# Fitting an antibody to an acidic, aromatic surface

How does a binder grip a surface that mixes negative charge with greasy side chains? Carboxylates need water or polar partners, while aromatic rings favor being covered. Both crowd this largely helical site on a DUF4298 domain-containing protein from Tissierellia.

Target: MSDARERMEKAKETYAEVVKDNEQLRTTVSFLREAAARLEPLAQYYFEEWLEDLTDLEETEYENEIMNEDAIYTEIADQYELMKQILLIAAKYINDERSY

Starting antibody Fv: VH: EVQLQESGPSLVKPSQTLSLTCSVTGDSLRRRFWSWIRKFPGNKLEYMGYISYDGSTNYHPSLKSRISITRDTSKNQYYLQLNSVTTEDTATYYCASGLNLVWGAGTTVTVSS VL: DIVLTQSPATLSVTPGDSVSLSCRASQSVMRFLHWYQQKSHESPRLLIKYASVSVSGIPSRFSGSGSGTDFTLSINSVETEDFGMYFCQQLLFRPFTFGGGTKLEIK

In silico complex, binder last:
């Protein structure tokens, strides 16, 4: 009787945390879509225009944090790697392999 | 217009250090990757590494223990050192600007006793 | 390391033919792929950057397409000056790697 009550109360506490986790997961799904959508025009700029603009600005006083080959490139590469990690986590979950 | 020119010895003995210079004209070293690439007999290309605008370097893992890429921005030059060479290091060595958008003419280095 | 597989290894054509050269990556490299031409006794020349972006001074008969793992260099109406080696290079994952090349030769 007390063991059953204690088990149920512990499960209720875990339930509350899972409800919070699911709220965060819904937000995370939206964020992943938004982050990918924001990166797309930046990547297009890097592929198509960035080098020409860098060349035009190199002899001027203008300076910013993306006037080097590492800045935009690194974020594109990092997001791709992070998306691969997210995919692996989700794939393991769906396959009932929840130990990471 | 960016132009790159490699210079250094054409013959190096095994166990010695290969040292090459890339002289850059028409651009500044400050904003781009500056790379060393080599082409082996048989047309295989290998990206050896680069030095970035801030002086940081990235090397091919198989070369990391014996490669060094450095620069002298006042001379607009950057350098390759490859220690402990063997006959397997015989190749044509290229310098290249940016993400390999412009290449030097190349210099052939033979490692032989 | 990312492996780039170029096919065919040799492509024999008559001037005026249109051809396609293939480069396949062992995993996605997005659009971080360059195409180079290397003629005998010359340094590599950049033809196409970032899979499909035109390079100033390169004839318009050269074009690139693809993204991810499958890339194509197309040459419309091959000219005699186009014979030589063609390489692809990926620039997303370190170490950066090259394909084994396709030799374009006269039939």
């Amino acid at each position: 009787m007390s063991d059953a009550r204690e088990r149920m109360e512990k499960a209720k506490e875990t339930y509350a945390e899972v409800v919070k986790d699911n709220e965060q997961l819904r937000t995370t799904v939206s964020f992943l879509r938004e982050a990918a959508a924001r990166l797309e025009p930046l990547a297009q700029y890097y592929f198509e225009e960035w080098l020409e603009d860098l060349t035009d600005l190199e002899e001027t006083e203008y300076e910013n944090e993306i006037m080097n080959e590492d800045a935009i490139y690194t974020e594109i590469a990092d997001q791709y790697e992070l998306m691969k990690q997210i995919l692996l986590i989700a794939a393991k979950y769906i396959n009932d392999e929840r130990s990471y | 217009e960016v132009q790159l020119q490699e210079s250094g010895p054409s013959l190096v003995k095994p166990s010695q250090t290969l040292s090459l210079t890339c002289s850059v004209t028409g651009d500044s070293l400050r904003r781009r990757f500056w790379s060393w690439i080599r082409k082996f007999p048989g047309n295989k290309l290998e990206y050896m590494g680069y030095i970035s605008y801030d002086g940081s370097t990235n090397y091919h893992p198989s070369l990391k223990s014996r490669i060094s890429i450095t620069r002298d921005t006042s001379k607009n030059q950057y350098y390759l050192q490859l220690n402990s060479v063997t006959t397997e290091d015989t190749a044509t060595y290229y310098c290249a600007s940016g993400l390999n958008l412009v290449w030097g003419a190349g210099t052939t280095v033979t490692v032989s006793s | 390391d990312i492996v780039l597989t170029q096919s065919p290894a040799t492509l024999s054509v008559t001037p005026g033919d249109s051809v396609s050269l293939s480069c396949r990556a062992s995993q996605s490299v997005m659009r971080f792929l360059h195409w180079y031409q290397q003629k005998s006794h010359e340094s590599p020349r950049l033809l196409i950057k970032y899979a499909s972006v035109s390079v100033s001074g390169i004839p318009s008969r050269f074009s690139g397409s693809g993204s991810g793992t499958d890339f194509t260099l197309s040459i419309n109406s091959v000219e005699t000056e186009d014979f030589g080696m063609y390489f692809c290079q990926q620039l997303l994952f370190r170490p950066f790697t090259f394909g084994g090349g396709t030799k374009l030769e006269i039939k």

All structures and outcomes here are computed, and none has been tested experimentally. H: and L: mark the binder's heavy and light chains, each numbered sequentially; unprefixed residues belong to the target. Each trial mutates the reference, the best design so far.

## Trial 1: H:Y53S

In CDR-H2, H:Y53 rests against N68 and D70. What happens when it shrinks to serine?

Prediction: The mutation is advantageous and enters the reference. Serine hydrogen-bonds to D70, suggesting that a small hydroxyl suits this carboxylate better than a ring does.

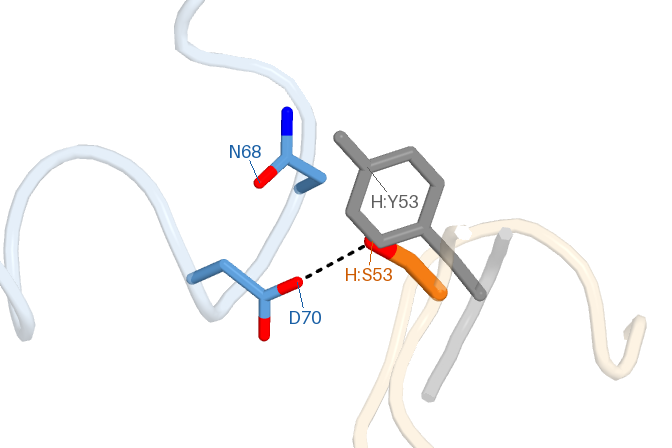
H:Y53S beside N68 and D70, with the old side chain gray, the new one orange and target residues blue. In every panel, a dashed line is a polar contact in that particular model; only those that persist from model to model count as bonds in the text.

## Trial 2: H:D54V, L:F93W, L:F96W

H:D54 sits near the similarly charged D70. In CDR-L3, L:F93 contacts Y80 and L:F96 grazes Y73. How do a neutral valine and two larger rings fare?

Prediction: A large loss, with no reliable placement of the binder. The tryptophans may crowd the interface, but the mutations cannot be judged separately.

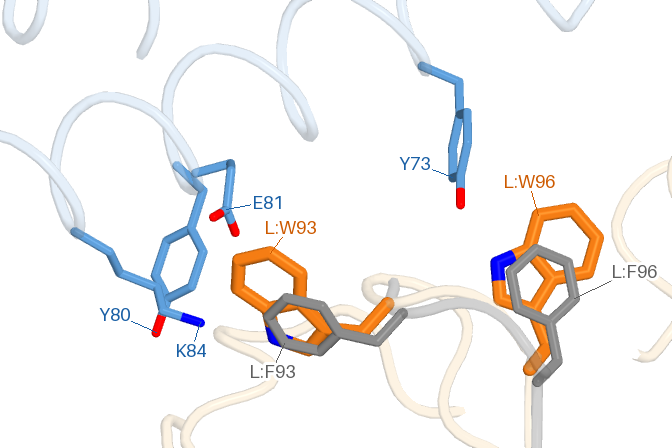
L:F93W and L:F96W overlaid on the earlier pose, with Y73, Y80, E81 and K84.

## Trial 3: H:S52N, L:V53Q

H:S52 hydrogen-bonds to D70, and L:V53 in CDR-L2 touches F47. Do amides suit these places?

Prediction: The calculation strongly disfavors them. Asparagine meets D70 without the hydrogen bond, and glutamine lies against E48 instead of F47. Either change could be costly.

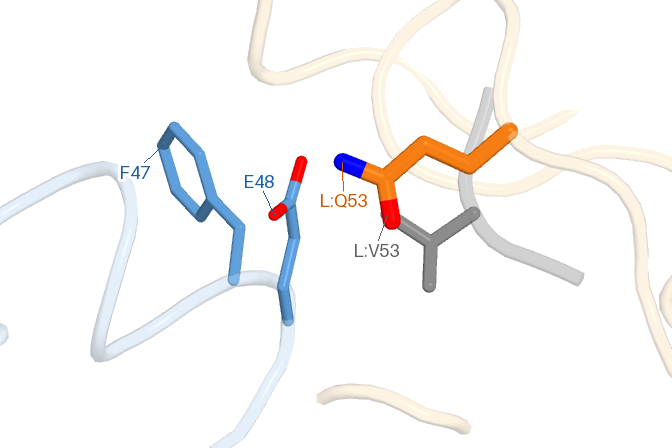
L:V53Q with F47 and E48.

## Trial 4: H:S52Y, L:S28N

H:S52 bonds to D70, and L:S28 in CDR-L1 to Y80. What if both serines grow?

Prediction: The pair is damaging. Tyrosine touches D70 without bonding, L:N28 bonds to Y80 through its backbone, and H:R31 loses a bond to the M67 backbone. Both replacements of H:S52 forfeit its hydrogen bond, a plausible but unisolated cause.

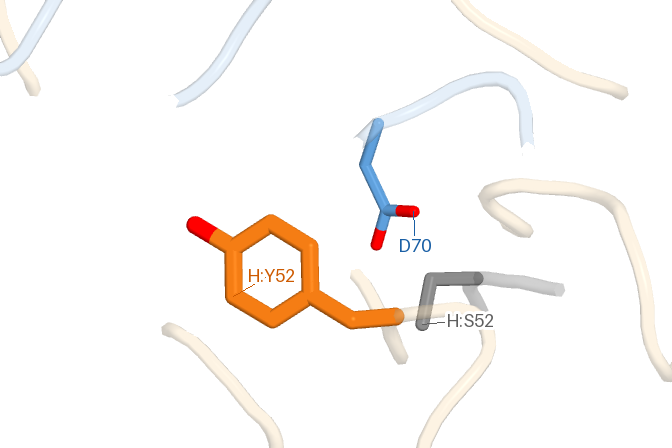
H:S52Y with D70.

## Trial 5: L:S28N, L:Y50V, L:V53I

L:S28 bonds to Y80, L:Y50 covers Y46 and F47, and L:V53 adjoins F47. How does the light chain take these three mutations?

Prediction: Binding is predicted to weaken. L:N28 again uses its backbone, L:V50 keeps only F47, and L:I53 shifts to E48. Despite new contacts elsewhere, L:R31 lets go of Q44 and F47, so poorer coverage of this aromatic patch may be responsible.

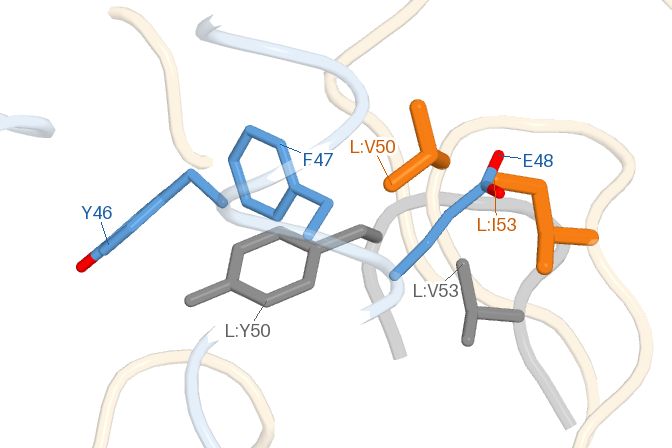
L:Y50V and L:V53I with Y46, F47 and E48.

## Trial 6: H:R31Y, L:S52T, L:L91S

In CDR-H1, H:R31 lies along L54 and M67, forms a salt bridge with E63, and bonds to the M67 and E69 backbones. L:S52 has no lasting target contact, while the L:L91 backbone bonds to Y73. What does this exchange bring?

Prediction: A gain, and all three mutations join the reference. H:Y31 covers L54, E58 and M67 and keeps the E69 backbone bond, while H:R30 takes over the salt bridge. L:T52 stays clear, and L:S91 merely brushes Y73, which now bonds to the L:L92 backbone. The ring may add packing while its neighbor supplies charge, though credit is shared.

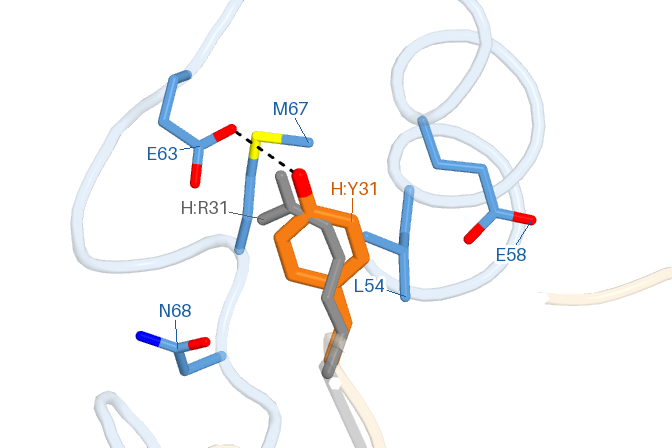
H:R31Y with L54, E58, E63, M67 and N68.

## Trial 7: H:Y31M

H:Y31 spans L54, E58 and M67 and bonds to the E69 backbone. Can methionine do the same?

Prediction: The mutation is disfavored. Only a faint contact with E69 remains. Hydrophobicity alone seems insufficient here, since methionine lacks both tyrosine's flat ring and arginine's polar tip.

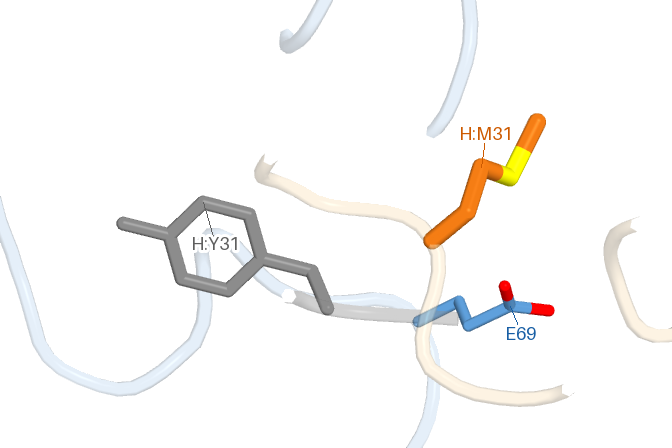
H:Y31M near E69, with the old binder overlaid on the new pose.

## Trial 8: L:M30R

L:M30 in CDR-L1 nestles against I76 and Y80. How does a positive charge fare here?

Prediction: It is severely damaging. Arginine retains Y80, loses I76 and forms no salt bridge. Although the target is acidic, this spot probably prefers an uncharged side chain.

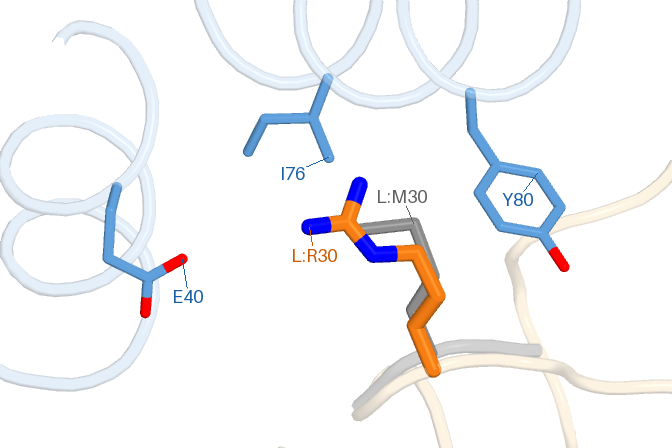
L:M30R with E40, I76 and Y80.

## Trial 9: H:Y31I, H:F33Y, L:L92Q

H:Y31 covers L54, E58 and M67. H:F33 lies against E69, D70 and Y73, and L:L92 touches A77 while its backbone bonds to Y73. What follows from changing all three?

Prediction: A large loss, leaving the binding pose uncertain. Removing a ring, adding a hydroxyl and making a leucine polar could each disturb packing.

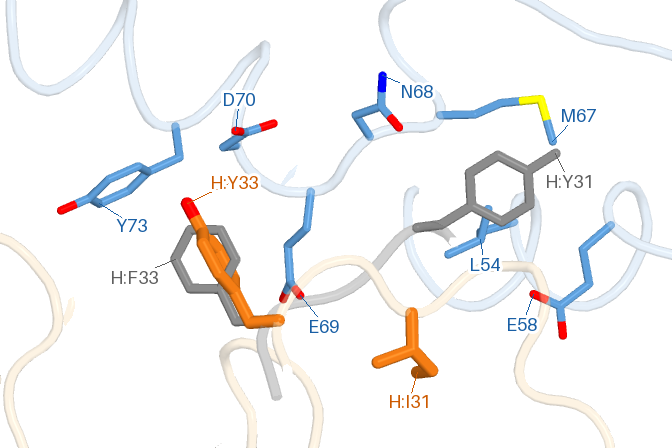
H:Y31I and H:F33Y overlaid on the earlier pose, with L54, E58, M67, N68, E69, D70 and Y73.

## Trial 10: L:L92T, L:F93S

L:L92 meets Y73 and A77, and L:F93 leans on Y80. Do small hydroxyl side chains suit CDR-L3?

Prediction: They are strongly disfavored. Threonine trades Y73 and A77 for Y80, serine only skims Y73 and E81, and L:R31 loses its bonds to Q44 and E48. The light chain appears to sit differently.

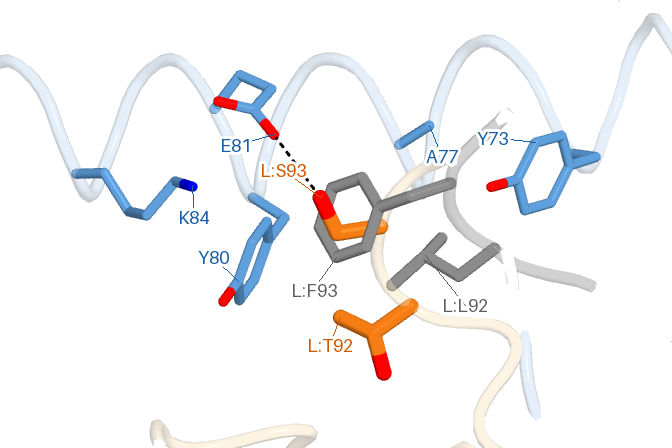
L:L92T and L:F93S with Y73, A77, Y80, E81 and K84.

## Trial 11: H:N100A, L:M30L

H:N100 in CDR-H3 lightly touches L51 and E69, and L:M30 contacts I76 and Y80. What do alanine and leucine offer?

Prediction: The pair is advantageous and becomes part of the reference. Alanine has no persistent contact and leucine keeps only Y80, so contacts do not explain the gain. They do suggest that arginine's trouble at L:30 went beyond losing I76.

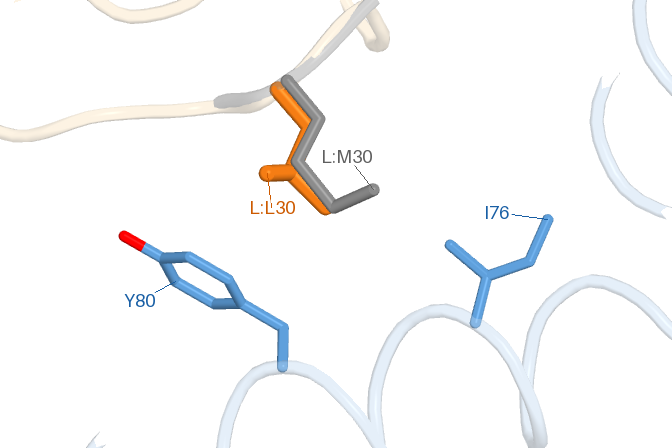
L:M30L with I76 and Y80.

## Trial 12: L:S91V, L:F93Q, L:R94P

L:S91 and L:R94 brush Y73, while L:F93 rests on Y80. How does CDR-L3 respond to these replacements?

Prediction: Binding is expected to weaken sharply. The valine backbone bonds to Y73, but glutamine and proline make no lasting contact. Lost packing or a loop reshaped by valine or proline could account for this.

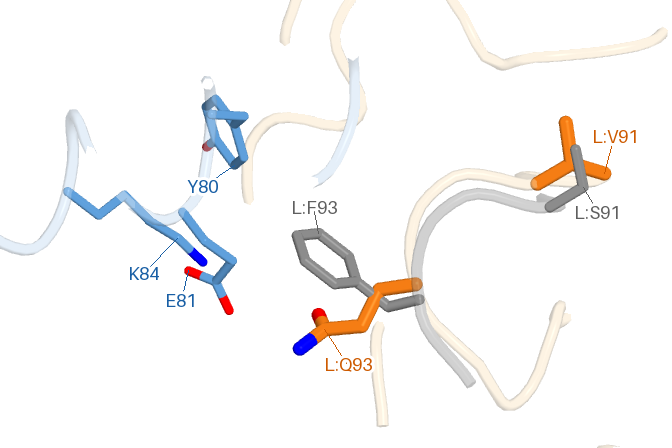
L:F93Q and L:S91V with Y80, E81 and K84.

## Trial 13: L:S28P

L:S28 now only grazes Y80. What does a rigid proline do here?

Prediction: It is tolerated, without displacing the reference. Proline grazes Y80 too, so the serine hydroxyl seems to matter little at this stage.

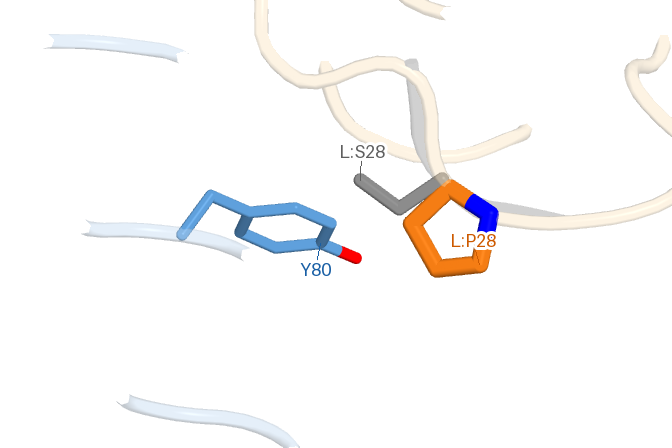
L:S28P with Y80.

## Trial 14: L:S91P, L:L92V

L:S91 skims Y73, and L:L92 bonds to Y73 and touches A77. How do proline and valine fit?

Prediction: They are highly damaging, and no dependable pose emerges. Both restrict backbone shape, which might misplace the stretch that holds Y73.

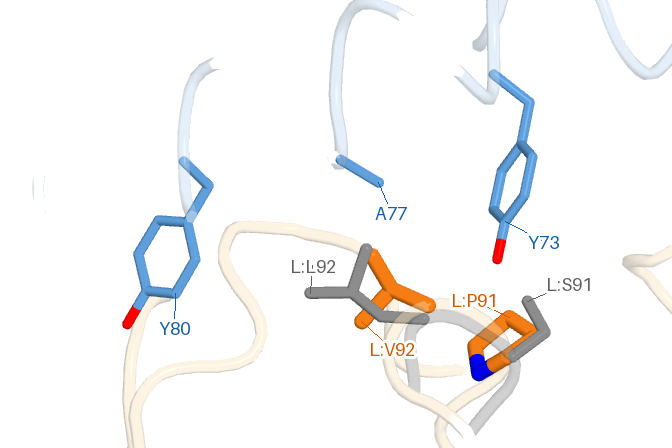
L:L92V and L:S91P with Y73, A77 and Y80.

## Trial 15: H:W34Q

H:W34 in CDR-H1 makes no sustained target contact. Does replacing it matter?

Prediction: The effect is neutral, and the reference stands. Glutamine also stays off the target. This says little about the antibody's own stability, which a tryptophan can support.

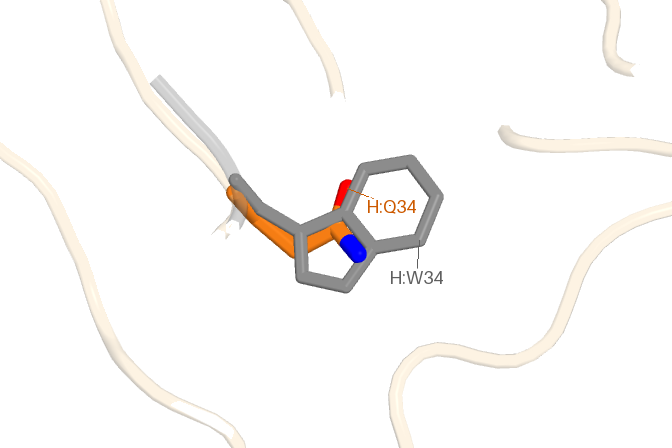
H:W34Q, with no target residue near enough to draw.

## Trial 16: H:W34Q, L:F93Q

H:W34 lies away from the target, and L:F93 contacts Y80. What if both become glutamine?

Prediction: The pair is tolerated but not carried forward. H:Q34 remains distant, L:Q93 gives up Y80 and brushes K84, and the L:S91 backbone gains a bond to Y73. The L:F93 ring thus looks dispensable, shifting suspicion in trial 12 toward L:S91V, L:R94P or the combination.

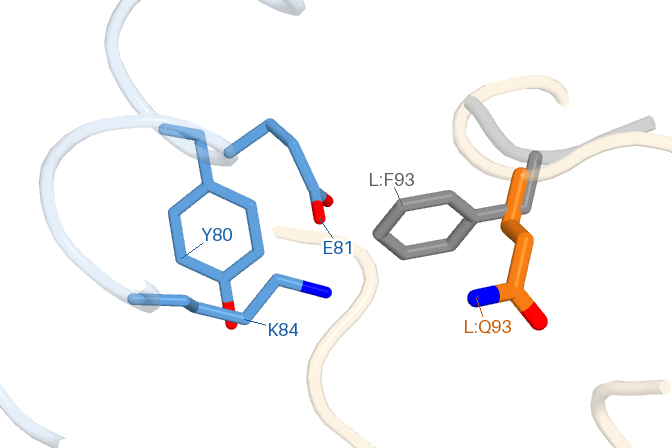
L:F93Q with Y80, E81 and K84.

## Trial 17: L:F96I

L:F96 has only slight contact with Y73. Can isoleucine stand in?

Prediction: A loss. Isoleucine leaves Y73, although H:R32 gains contact with L54 and L:R94 bonds to Y73. Contacts explain this poorly; the ring may support neighboring loops.

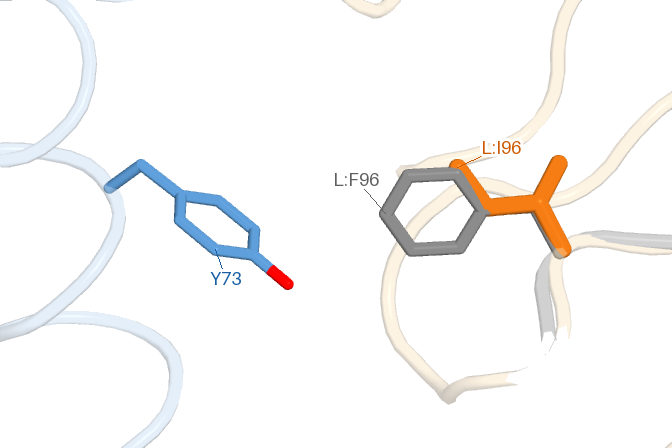
L:F96I with Y73.

## What this target wants

The best design comes from trial 11 and carries H:R31Y, H:Y53S, H:N100A, L:M30L, L:S52T and L:L91S. The calculation favors it greatly over the start, with moderate confidence in its interface.

Final design: VH: EVQLQESGPSLVKPSQTLSLTCSVTGDSLRYRFWSWIRKFPGNKLEYMGYISSDGSTNYHPSLKSRISITRDTSKNQYYLQLNSVTTEDTATYYCASGLALVWGAGTTVTVSS VL: DIVLTQSPATLSVTPGDSVSLSCRASQSVLRFLHWYQQKSHESPRLLIKYATVSVSGIPSRFSGSGSGTDFTLSINSVETEDFGMYFCQQSLFRPFTFGGGTKLEIK

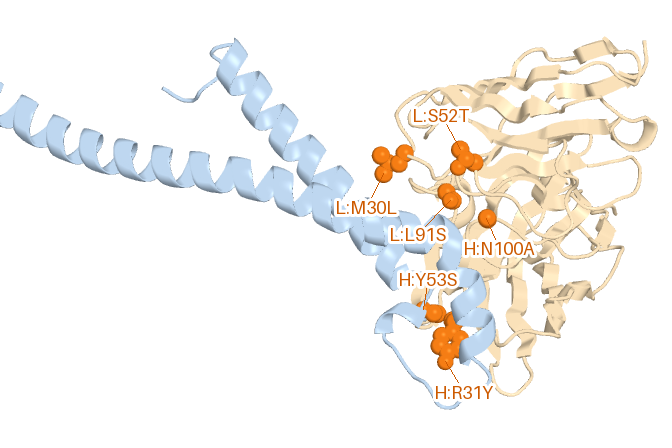
The final complex, with the target pale blue, the binder pale orange and mutated side chains as orange spheres.

On the heavy chain, the predictions favor tyrosine at H:31, covering L54, E58 and M67. Flanking arginines H:R30 and H:R32 pair with E63 and E69, and the backbones of H:Y31, H:F33 and H:L99 also hold E69. Small serines are favored at H:52 and H:53, although their hydrogen bonds to D70 do not feature in the final model.

On the light chain, the favored design sets the rings of L:F32 and L:Y50 against the aromatic surface of Y46, F47 and Y73, with L:R31 bonding to Q44 and L:V53 beside F47. It has an uncharged, hydrophobic side chain at L:30 facing Y80, and phenylalanine at L:96. It also keeps L:L92, which meets A77 and bonds to Y73 through its backbone; every variant replacing it fares much worse, though always alongside other mutations.

L:28, L:93 and H:34 accept some change. The predictions argue against arginine at L:30, methionine at H:31 and isoleucine at L:96, and more tentatively against larger residues at H:52 and prolines within CDR-L3. They favor positive charge where it meets a carboxylate, with hydrophobic cover over the target's nonpolar patches.